# Shaping a minibinder against an aldo/keto reductase

The surface this binder covers is built from helices and loops, where tryptophans and tyrosines lie among charged and polar side chains. It belongs to an aldo/keto reductase family oxidoreductase from *Fannyhessea vaginae*. All structures and effects here are computed by prediction, and real binding may differ.

Target sequence: MGDNTNKNKRIEHSTTLNSGHAMPLIGLGTYKAHNAIDLMLKALDLGYRALDTAWMYQNEAEVGQAIAHTDVKRGDLFVATKIWPNYYGEELAKRSIDRSLKDLRVDYLDMMYLHWWGKNALETWHVLEDYHDQGIIKNISVSNFNEVMLNDLMQHAHVMPSCDQIEIHPLWPEEALVRYLHKHNIQPVAYCPIARANPQVMQSDIVQSCAQKYHKTPVQVVLRWQLDRGIAVIPKTVHEARLPENLNVFDFKLTEDEIKGITSLGRADGKISHPMNDEVWLKECMNTPL

Starting binder sequence: SRREELRARLFFWREQLSIAVSNPEEIVTPEQRRRARELDRQASEALAGDASEAELEALIAALRREYEPIRRRQRAKNDQ

Co-folded model of the target and the binder:
């Protein structure tokens, strides 16, 4: 018997980022969540340890209330937020980070993301590097960056991004970008990880077959598919009943053929969110009122 | 083109208002939610059809006008 028999510790449900810090593989996405404080407190009671928010979600203060009221120690939480492109630039980025720390009621962040590519992204990255070097932001990362954007950033960075948070689900599997991220030791983090429960995914033969074989729900199969591809997830949930369901995905694994079968659901038109290089979208992000 | 830019901006401000009205009831009134749903419907029709540049500009302005008070109230609440 090996030393591995003690695998029930919390590390078994986390991954080690290129910073050396652990990140939970399942987090709670708070985008457009109603009654967010109550939902977050219940999720934390159930064993969730990662909370994903952003300046743009307009709920950082609600997340801060949950952090302040939970019995979970701050050191056991993974708190992530994001800078919106209207705050890119040295002075603006510092204001955004300081405001996020205040609203979240924390002295440090576990993660800060650049939410999208934008003008002054590199200058803003250097601000994140300074906060990282000071220990105020444990991990610095990007979101909605493609390979070209990542290559450009990394040519000028002294701290590599820990994660890239991107849209990944069976209709949009992102195989090439996921390979690129793993090759560069950047952790993929999936948003919209279950394609908003799209019936083309949930009712597909392969997902239904796996659900029956493993005695799991289609949602659990899709979340496991993400994990088995080395992808962390931040499912958004509007119903308390789904909170335990999303978390109960660590007692089975998919075979390679099952992973390939689910990946084959991918479609050229499967992306739900905006293209990463949509110039008009990125311009409007930068022009969002402060 | 100018029209394409306005359509993309209209799509953007629909999303921003949608986020804003997802705030709790202490931030967003039922009347604000009703107006946001109506503006979203009008924006959807404009994007599906041949809305003029003036119509697109008016909808963008209306979406922003509805968005700003909600965001301002949220910021004031958070500062307390």
């Amino acid at each position: 018997m090996g030393d591995n028999t003690n695998k029930n510790k919390r590390i078994e449900h986390s991954t080690t980022l290129n910073s050396g810090h652990a990140m939970p593989l399942i987090g709670l996405g708070t985008y457009k969540a109603h009654n967010a404080i109550d939902l977050m407190l219940k999720a934390l009671d159930l064993g969730y340890r990662a909370l994903d928010t952003a300046w743009m979600y307009q709920n950082e203060a609600e997340v801060g209330q949950a952090i302040a009221h939970t019995d979970v120690k701050r050191g056991d939480l993974f708190v992530a937020t994001k800078i919106w492109p209207n705050y890119y630039g040295e002075e603006l980025a510092k204001r955004s980070i300081d405001r996020s720390l205040k609203d979240l009621r924390v002295d440090y962040l576990d993660m800060m993301y650049l939410h999208w590519w934008g003008k002054n992204a590199l200058e803003t990255w250097h601000v994140l590097e300074d906060y990282h070097d000071q220990g105020i932001i444990k991990n610095i990362s990007v979101s909605n960056f493609n390979e070209v954007m990542l290559n450009d950033l990394m040519q000028h960075a002294h701290v590599m991004p820990s994660c890239d948070q991107i849209e990944i689900h069976p209709l949009w599997p992102e195989e090439a970008l996921v390979r690129y991220l793993h090759k560069h030791n950047i952790q993929p983090v999936a948003y919209c990880p279950i394609a908003r429960a799209n019936p083309q995914v949930m009712q597909s033969d392969i997902v239904q077959s796996c659900a029956q074989k493993y005695h799991k729900t289609p949602v659990q199969v899709v979340l496991r598919w993400q994990l088995d591809r080395g992808i962390a997830v931040i499912p958004k949930t509007v119903h308390e009943a789904r909170l335990p369901e999303n978390l109960n995905v660590f007692d089975f694994k998919l075979t390679e053929d099952e992973i390939k079968g689910i990946t084959s659901l991918g479609r050229a038109d499967g992306k739900i969110s905006h293209p990463m290089n949509d110039e008009v979208w990125l311009k409007e992000c930068m022009n969002t009122p402060l | 083109s100018r029209r394409e830019e306005l359509r993309a901006r209209l799509f953007f401000w629909r999303e921003q208002l949608s986020i804003a009205v997802s705030n709790p009831e202490e931030i967003v009134t039922p009347e604000q939610r009703r107006r946001a749903r109506e503006l979203d419907r009008q924006a959807s029709e404009a994007l599906a059809g041949d809305a003029s540049e003036a119509e697109l500009e008016a909808l963008i302005a209306a979406l922003r006008r509805e968005y700003e008070p909600i965001r301002r109230r949220q910021r004031a609440k958070n500062d307390q």

The 80-residue binder meets the target through helix 1, helix 3 and the loops after them. Each step mutates the incumbent, the best design so far, and is judged against it.

## Step 1: Q16M, P24A, Q74L, K77R

Binder Q16 (helix 1) grazes target M56 and Q58, and loop residue P24 grazes target E62. In helix 3, Q74 lies against target Q58 and hydrogen-bonds to its backbone, while K77 has no steady partner. Is the target predicted to be bound less tightly after these mutations?

No, far more tightly, and this variant becomes the incumbent. R77 forms a salt bridge with target E62, L74 still covers Q58, M16 brushes target M56 and T288, and A24 sits free. Binder N23 gains a hydrogen bond to the target's Y57 backbone. Arginine's longer reach may help, but no mutation is tested alone.

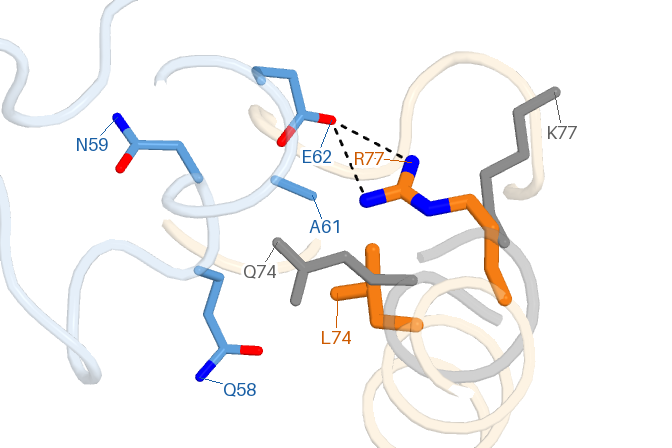
Q74L and K77R near target Q58, A61 and E62, with old side chains gray, new ones orange and target residues blue. Dashes in these pictures mark polar contacts in a single prediction; the text goes by what most predictions agree on, which may be fewer bonds.

## Step 2: E5Q, R75M

Binder E5 (helix 1) rests on target V280, and R75 (helix 3) sits near the like-charged target R99. Do these mutations disrupt the modelled association?

No, it is essentially unaffected, and the incumbent stays. Q5 keeps the V280 contact, and M75 hydrogen-bonds to R99 through its backbone. Neither lost charge seems decisive.

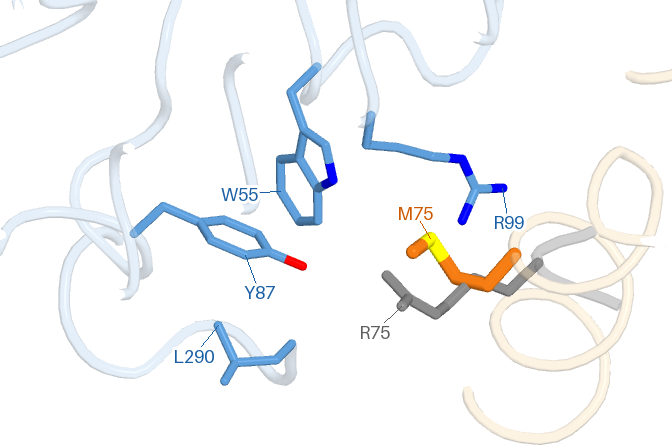
R75M near target Y87, R99 and L290.

## Step 3: E15V, N23L

Binder E15 (helix 1) hydrogen-bonds to target Y31 and pairs with K32. Loop residue N23 bonds to the target's Y57 backbone and touches Q58. What word describes the predicted binding consequence?

Decline, a steep one, so both mutations are dropped. V15 meets target W281 and L23 stays on Q58, but neither side chain can hydrogen-bond, which plausibly explains the loss.

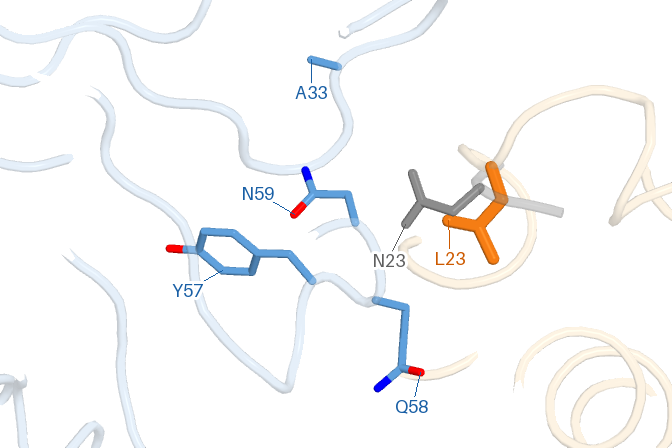
N23L near target Y57, Q58 and N59.

## Step 4: S22D, N78D

Binder S22 (helix 1) touches target H34, while N78 (helix 3) skims target A61, R99, K102 and D103. Is looser binding expected?

No, it is predicted to be about equally tight, and the incumbent stays. D22 shifts onto target K32, and D78 approaches the like-charged D103. New contacts from binder N23 and R75 may offset any repulsion.

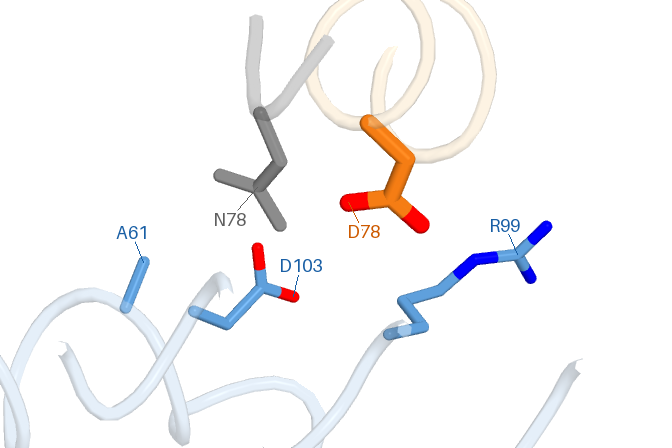
N78D near target A61, R99 and D103.

## Step 5: A8L, R9M, S18Y, S22N

Along binder helix 1, A8 touches target V280, R9 forms a salt bridge with target E284, S18 hydrogen-bonds to target K32, and S22 meets target H34. Do these mutations disrupt the predicted association?

Yes, it is disrupted, and they are discarded. L8 spreads across target H274, V280 and W281, M9 and Y18 merely lean on their old partners, and N22 grazes H34. The added bulk apparently cannot repay the lost polar bonds.

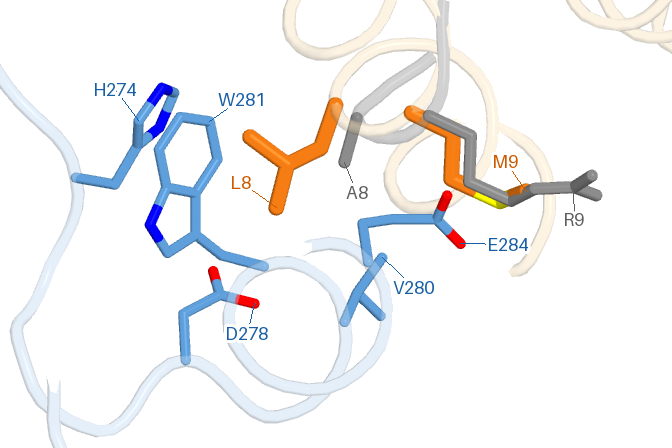
A8L and R9M near target H274, V280, W281 and E284.

## Step 6: F12R, N78D

Binder F12 (helix 1) nestles among target W84, W281, E284 and C285, while N78 lightly touches the patch around target D103. What is the expected effect on binding?

Decline, and a large one, leaving the incumbent in place. The model finds no reliable pose. Because N78D was tolerated in step 4, suspicion falls on F12R, which would push a charge into a largely aromatic pocket.

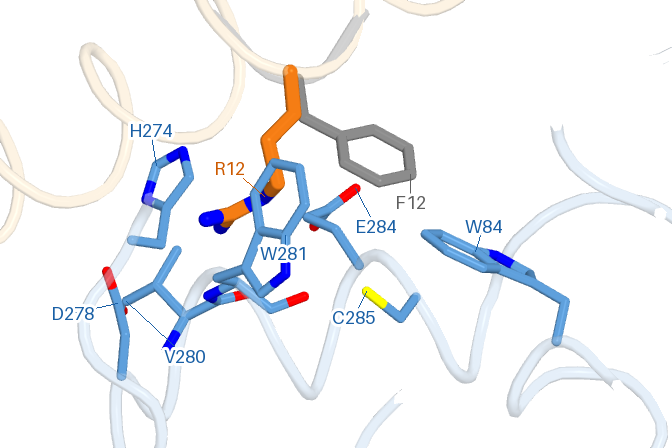
F12R laid onto the earlier design's pose, near target W84, W281, E284 and C285.

## Step 7: R9E, E15Q, E25D, R71K

Binder R9 and E15 pair with target E284 and K32, respectively. Loop residue E25 grazes target N35, and R71 (helix 3) bonds to the target's L290 backbone. Will the modelled hold on the target be looser?

Yes, much looser, and nothing is kept. The binder's placement is uncertain, so new contacts cannot be read. E9 would confront E284 with its own charge and Q15 cannot form a salt bridge, though the blame cannot be apportioned.

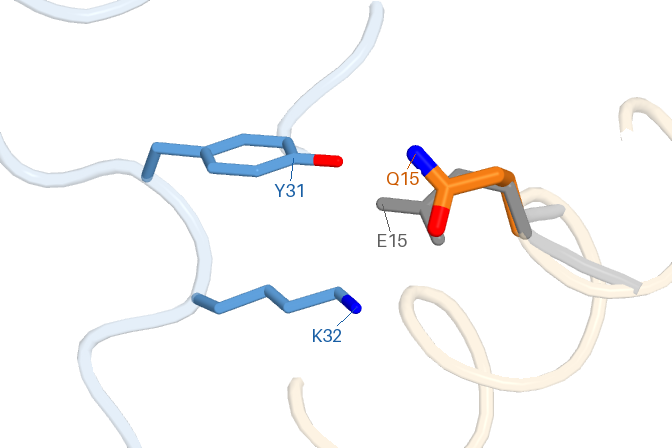
E15Q laid onto the earlier design's pose, near target Y31 and K32.

## Step 8: R9Q, E15L, I19L, L74M

Besides the charged binder residues R9 and E15, this step changes I19 (helix 1), seated among target Y31, K32, M56, Y57 and Q58, and L74, on target Q58. Is association predicted to be disrupted?

Yes, severely, and the incumbent stays. No trustworthy pose emerges. Removing both salt bridges is a plausible cause, and leucine's different branching may also fit poorly at position 19.

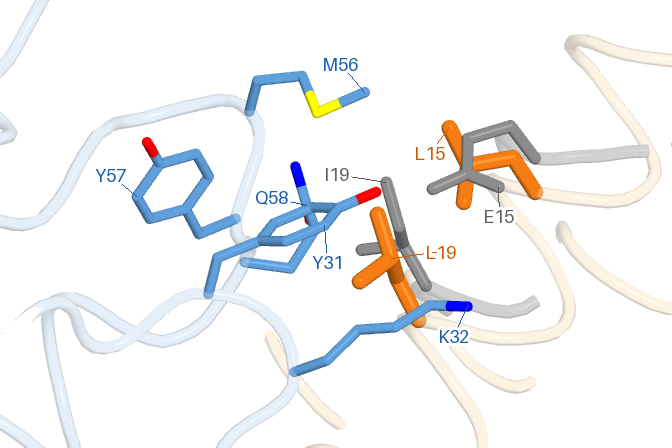
I19L and E15L near target Y31, K32, M56, Y57 and Q58.

## Step 9: N23E, R75K

Binder N23 hydrogen-bonds to the target's Y57 backbone, and R75 lies near target R99. Which word captures the computed change in binding?

Decline, so neither mutation is kept. K75 bonds to the target's L290 backbone. E23 touches target Q58 and N59 but loses its hydrogen bond and nears the acidic E62, a likely penalty.

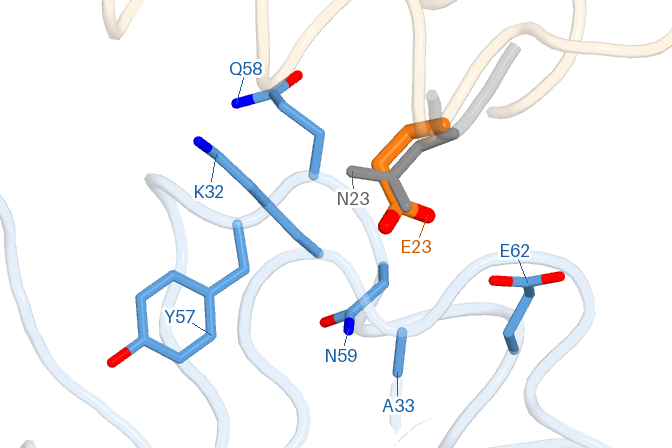
N23E near target Y57, Q58, N59 and E62.

## Step 10: F12H, E15Y

Binder F12 fills the pocket by target W84 and W281, and E15 engages target Y31 and K32. Should the model show the target held less tightly?

Yes, far less tightly, and the variant is dropped. Its pose is unresolved. Histidine is smaller and more polar than phenylalanine, and tyrosine lacks glutamate's charge, so either could be responsible.

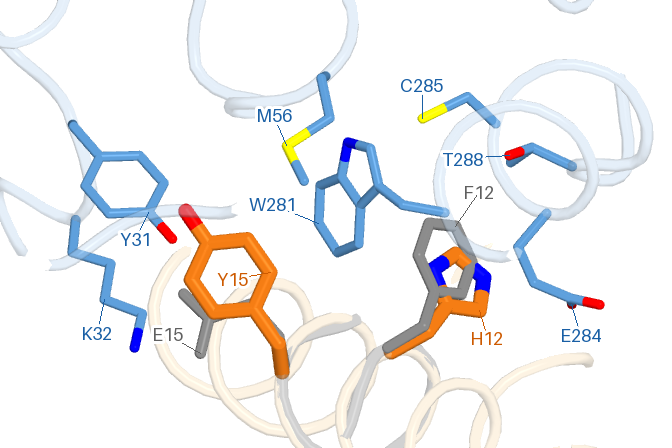
F12H and E15Y laid onto the earlier design's pose, near target Y31, K32, W281 and C285.

## Step 11: S22D, N23L

Binder S22 rests on target H34, and N23 bonds to the target's Y57 backbone. Does this pair disrupt the computed association?

Yes, and the incumbent stays. D22 grazes target K32, while L23 lies on target Q58 and N59 without hydrogen-bonding. Since S22D was tolerated in step 4, N23L is the likelier cause.

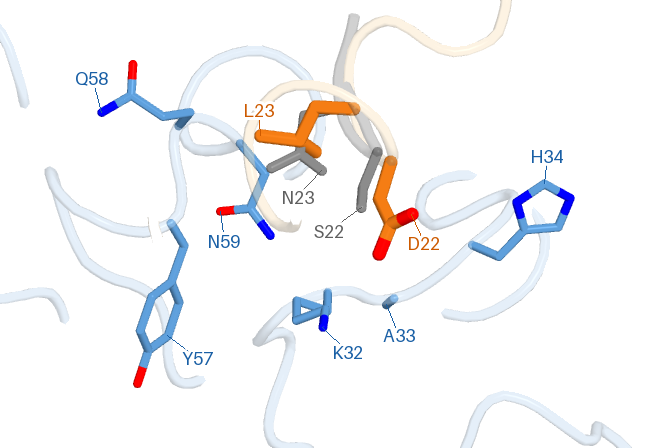
N23L and S22D near target K32, H34, Y57, Q58 and N59.

## Step 12: W13D, L74R

Binder W13 (helix 1) hydrogen-bonds to target E284 and covers P289, while L74 rests on target Q58. What verdict sums up the predicted effect on binding?

Decline, and both mutations are discarded. R74 gains a salt bridge to target E62 and a bond to the Q58 backbone, but D13 has no steady partner, and binder F12 slips off target E284 and C285. Losing the tryptophan probably outweighs the gains.

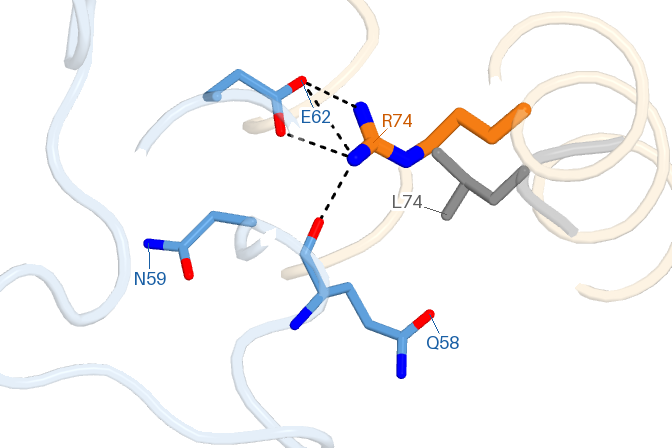
L74R near target Q58, N59 and E62.

## Step 13: S22N, R71L

Binder S22 touches target H34, and R71 lies against target L290, bonding to its backbone. Is a looser hold predicted?

No, a tighter one, and this variant becomes the incumbent. L71 settles against target Q58 and P289, binder Y67 also reaches P289, and N22 only brushes target K32. A compact nonpolar side chain may suit position 71, though N22 could contribute.

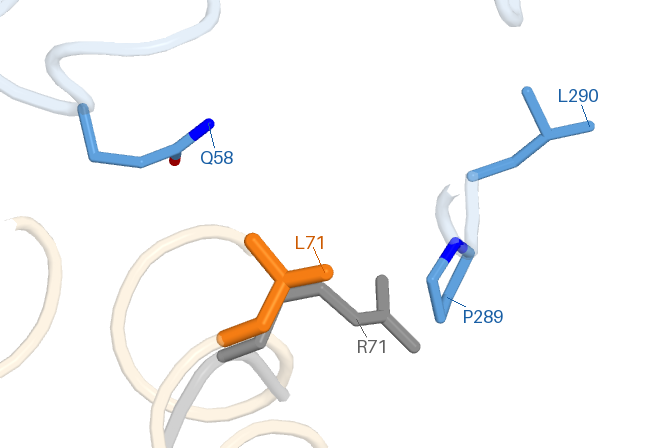
R71L near target Q58, P289 and L290.

## Step 14: R77H, N78K

In helix 3, binder R77 pairs with target E62, and N78 now touches target D103. Are these mutations expected to disrupt association?

Yes, and neither is kept. K78 pairs with D103 and touches target A61, but the shorter, mostly neutral H77 has no steady contact. The new salt bridge seems a poor substitute for the old.

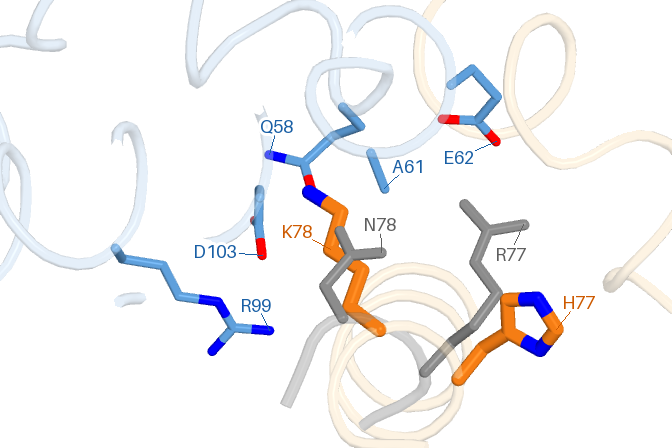
N78K and R77H near target A61, E62 and D103.

## Step 15: F11R, E15V, S18A, D79E

In helix 1, binder F11 rests on target H274, E15 bonds to target Y31 and K32, and S18 also bonds to K32. Loop residue D79 pairs with target R99. What is the modelled binding consequence?

None to speak of, so the incumbent stays. R11 and A18 lose contact, V15 skims target Y31, M56 and W281, and E79 grazes target K102. The contacts do not explain this tolerance, but E15 appears dispensable in this setting.

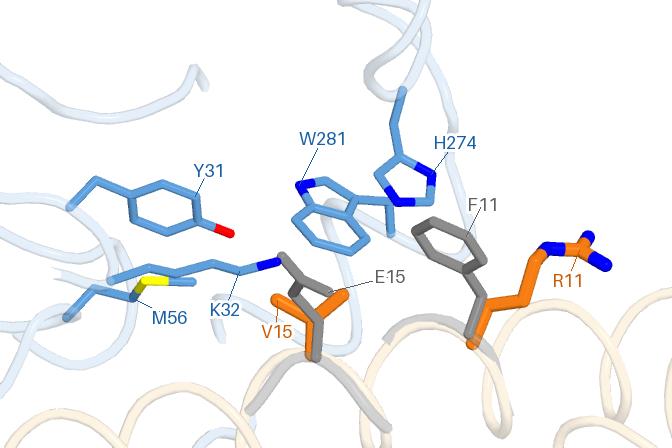
E15V and F11R near target Y31, K32, H274 and W281.

## Step 16: E68V, L74Y

In helix 3, binder E68 touches target P289, and L74 touches target Q58. Is the target expected to be bound less tightly afterward?

No, more tightly, and this variant becomes the incumbent. Y74 keeps the Q58 contact and hydrogen-bonds to the target backbone at E60 and A61. V68 stays on P289, and binder N23 switches its bond to Q58. Tyrosine's hydroxyl and valine's nonpolar match to proline may both help.

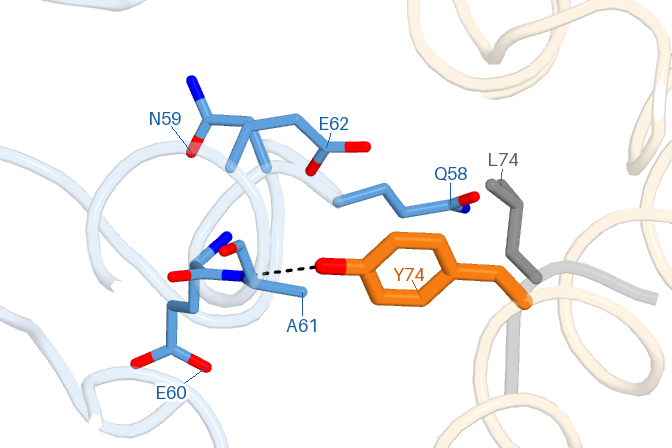
L74Y near target Q58, E60 and A61.

## Step 17: N23G, L71R

Binder N23 hydrogen-bonds to target Q58, and L71 lies against target W55 and Q58. Do these mutations disrupt the modelled association?

Yes, and the incumbent stays. R71 hydrogen-bonds to Q58 and the W55 backbone, but G23 only brushes Q58. Losing asparagine, losing leucine, or both could explain the result.

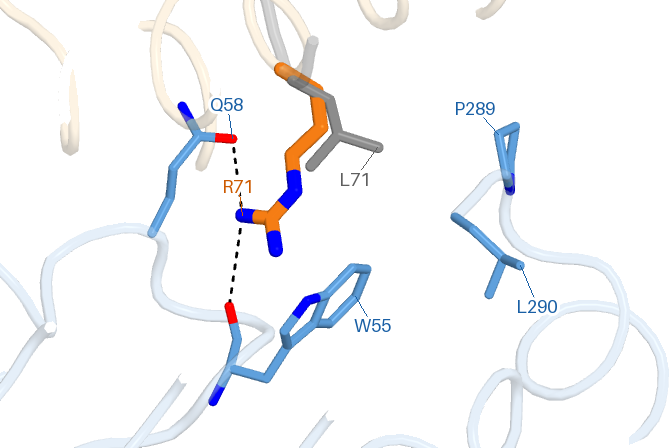
L71R near target W55, Q58, P289 and L290.

## What this target wants

The best design comes from step 16 and carries Q16M, S22N, P24A, E68V, R71L, Q74Y and K77R. It is predicted to bind far better than the start, with a confidently modelled interface.

Final binder sequence: SRREELRARLFFWREMLSIAVNNAEEIVTPEQRRRARELDRQASEALAGDASEAELEALIAALRREYVPILRRYRARNDQ

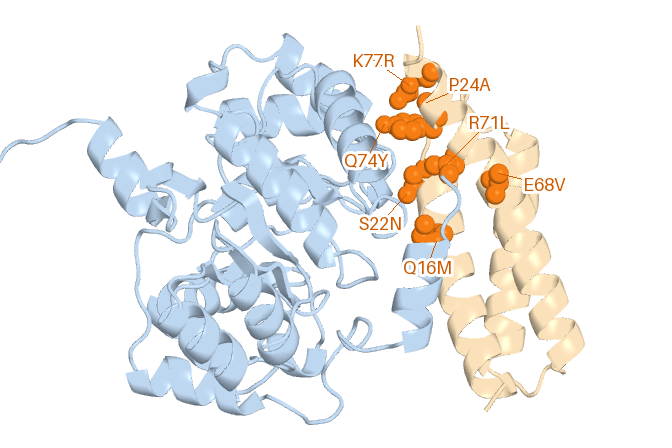
The final complex, with the target pale blue, the binder pale orange and side chains differing from the start as orange spheres.

On binder helix 1, the predictions favor phenylalanine at 12 between target W84 and W281, tryptophan at 13 over target P289, and arginine at 9 facing target E284. Nonpolar M16 and I19 cover the area around target M56. Glutamate at 15 suits target Y31 and K32, although one variant does without it. In the following loop, asparagine at 23 supplies a hydrogen bond, and every variant replacing it fares worse.

On binder helix 3, the predictions favor nonpolar residues at 68 and 71, against target P289, W55 and Q58. They also favor tyrosine at 74 to reach the target backbone, and arginine at 77 for target E62.

The changes to avoid are polar replacements for F12, loss of W13, acids at 9 or 23, and trading established polar bonds for bulk alone. Because mutations are always tested in groups, each of these preferences remains an inference.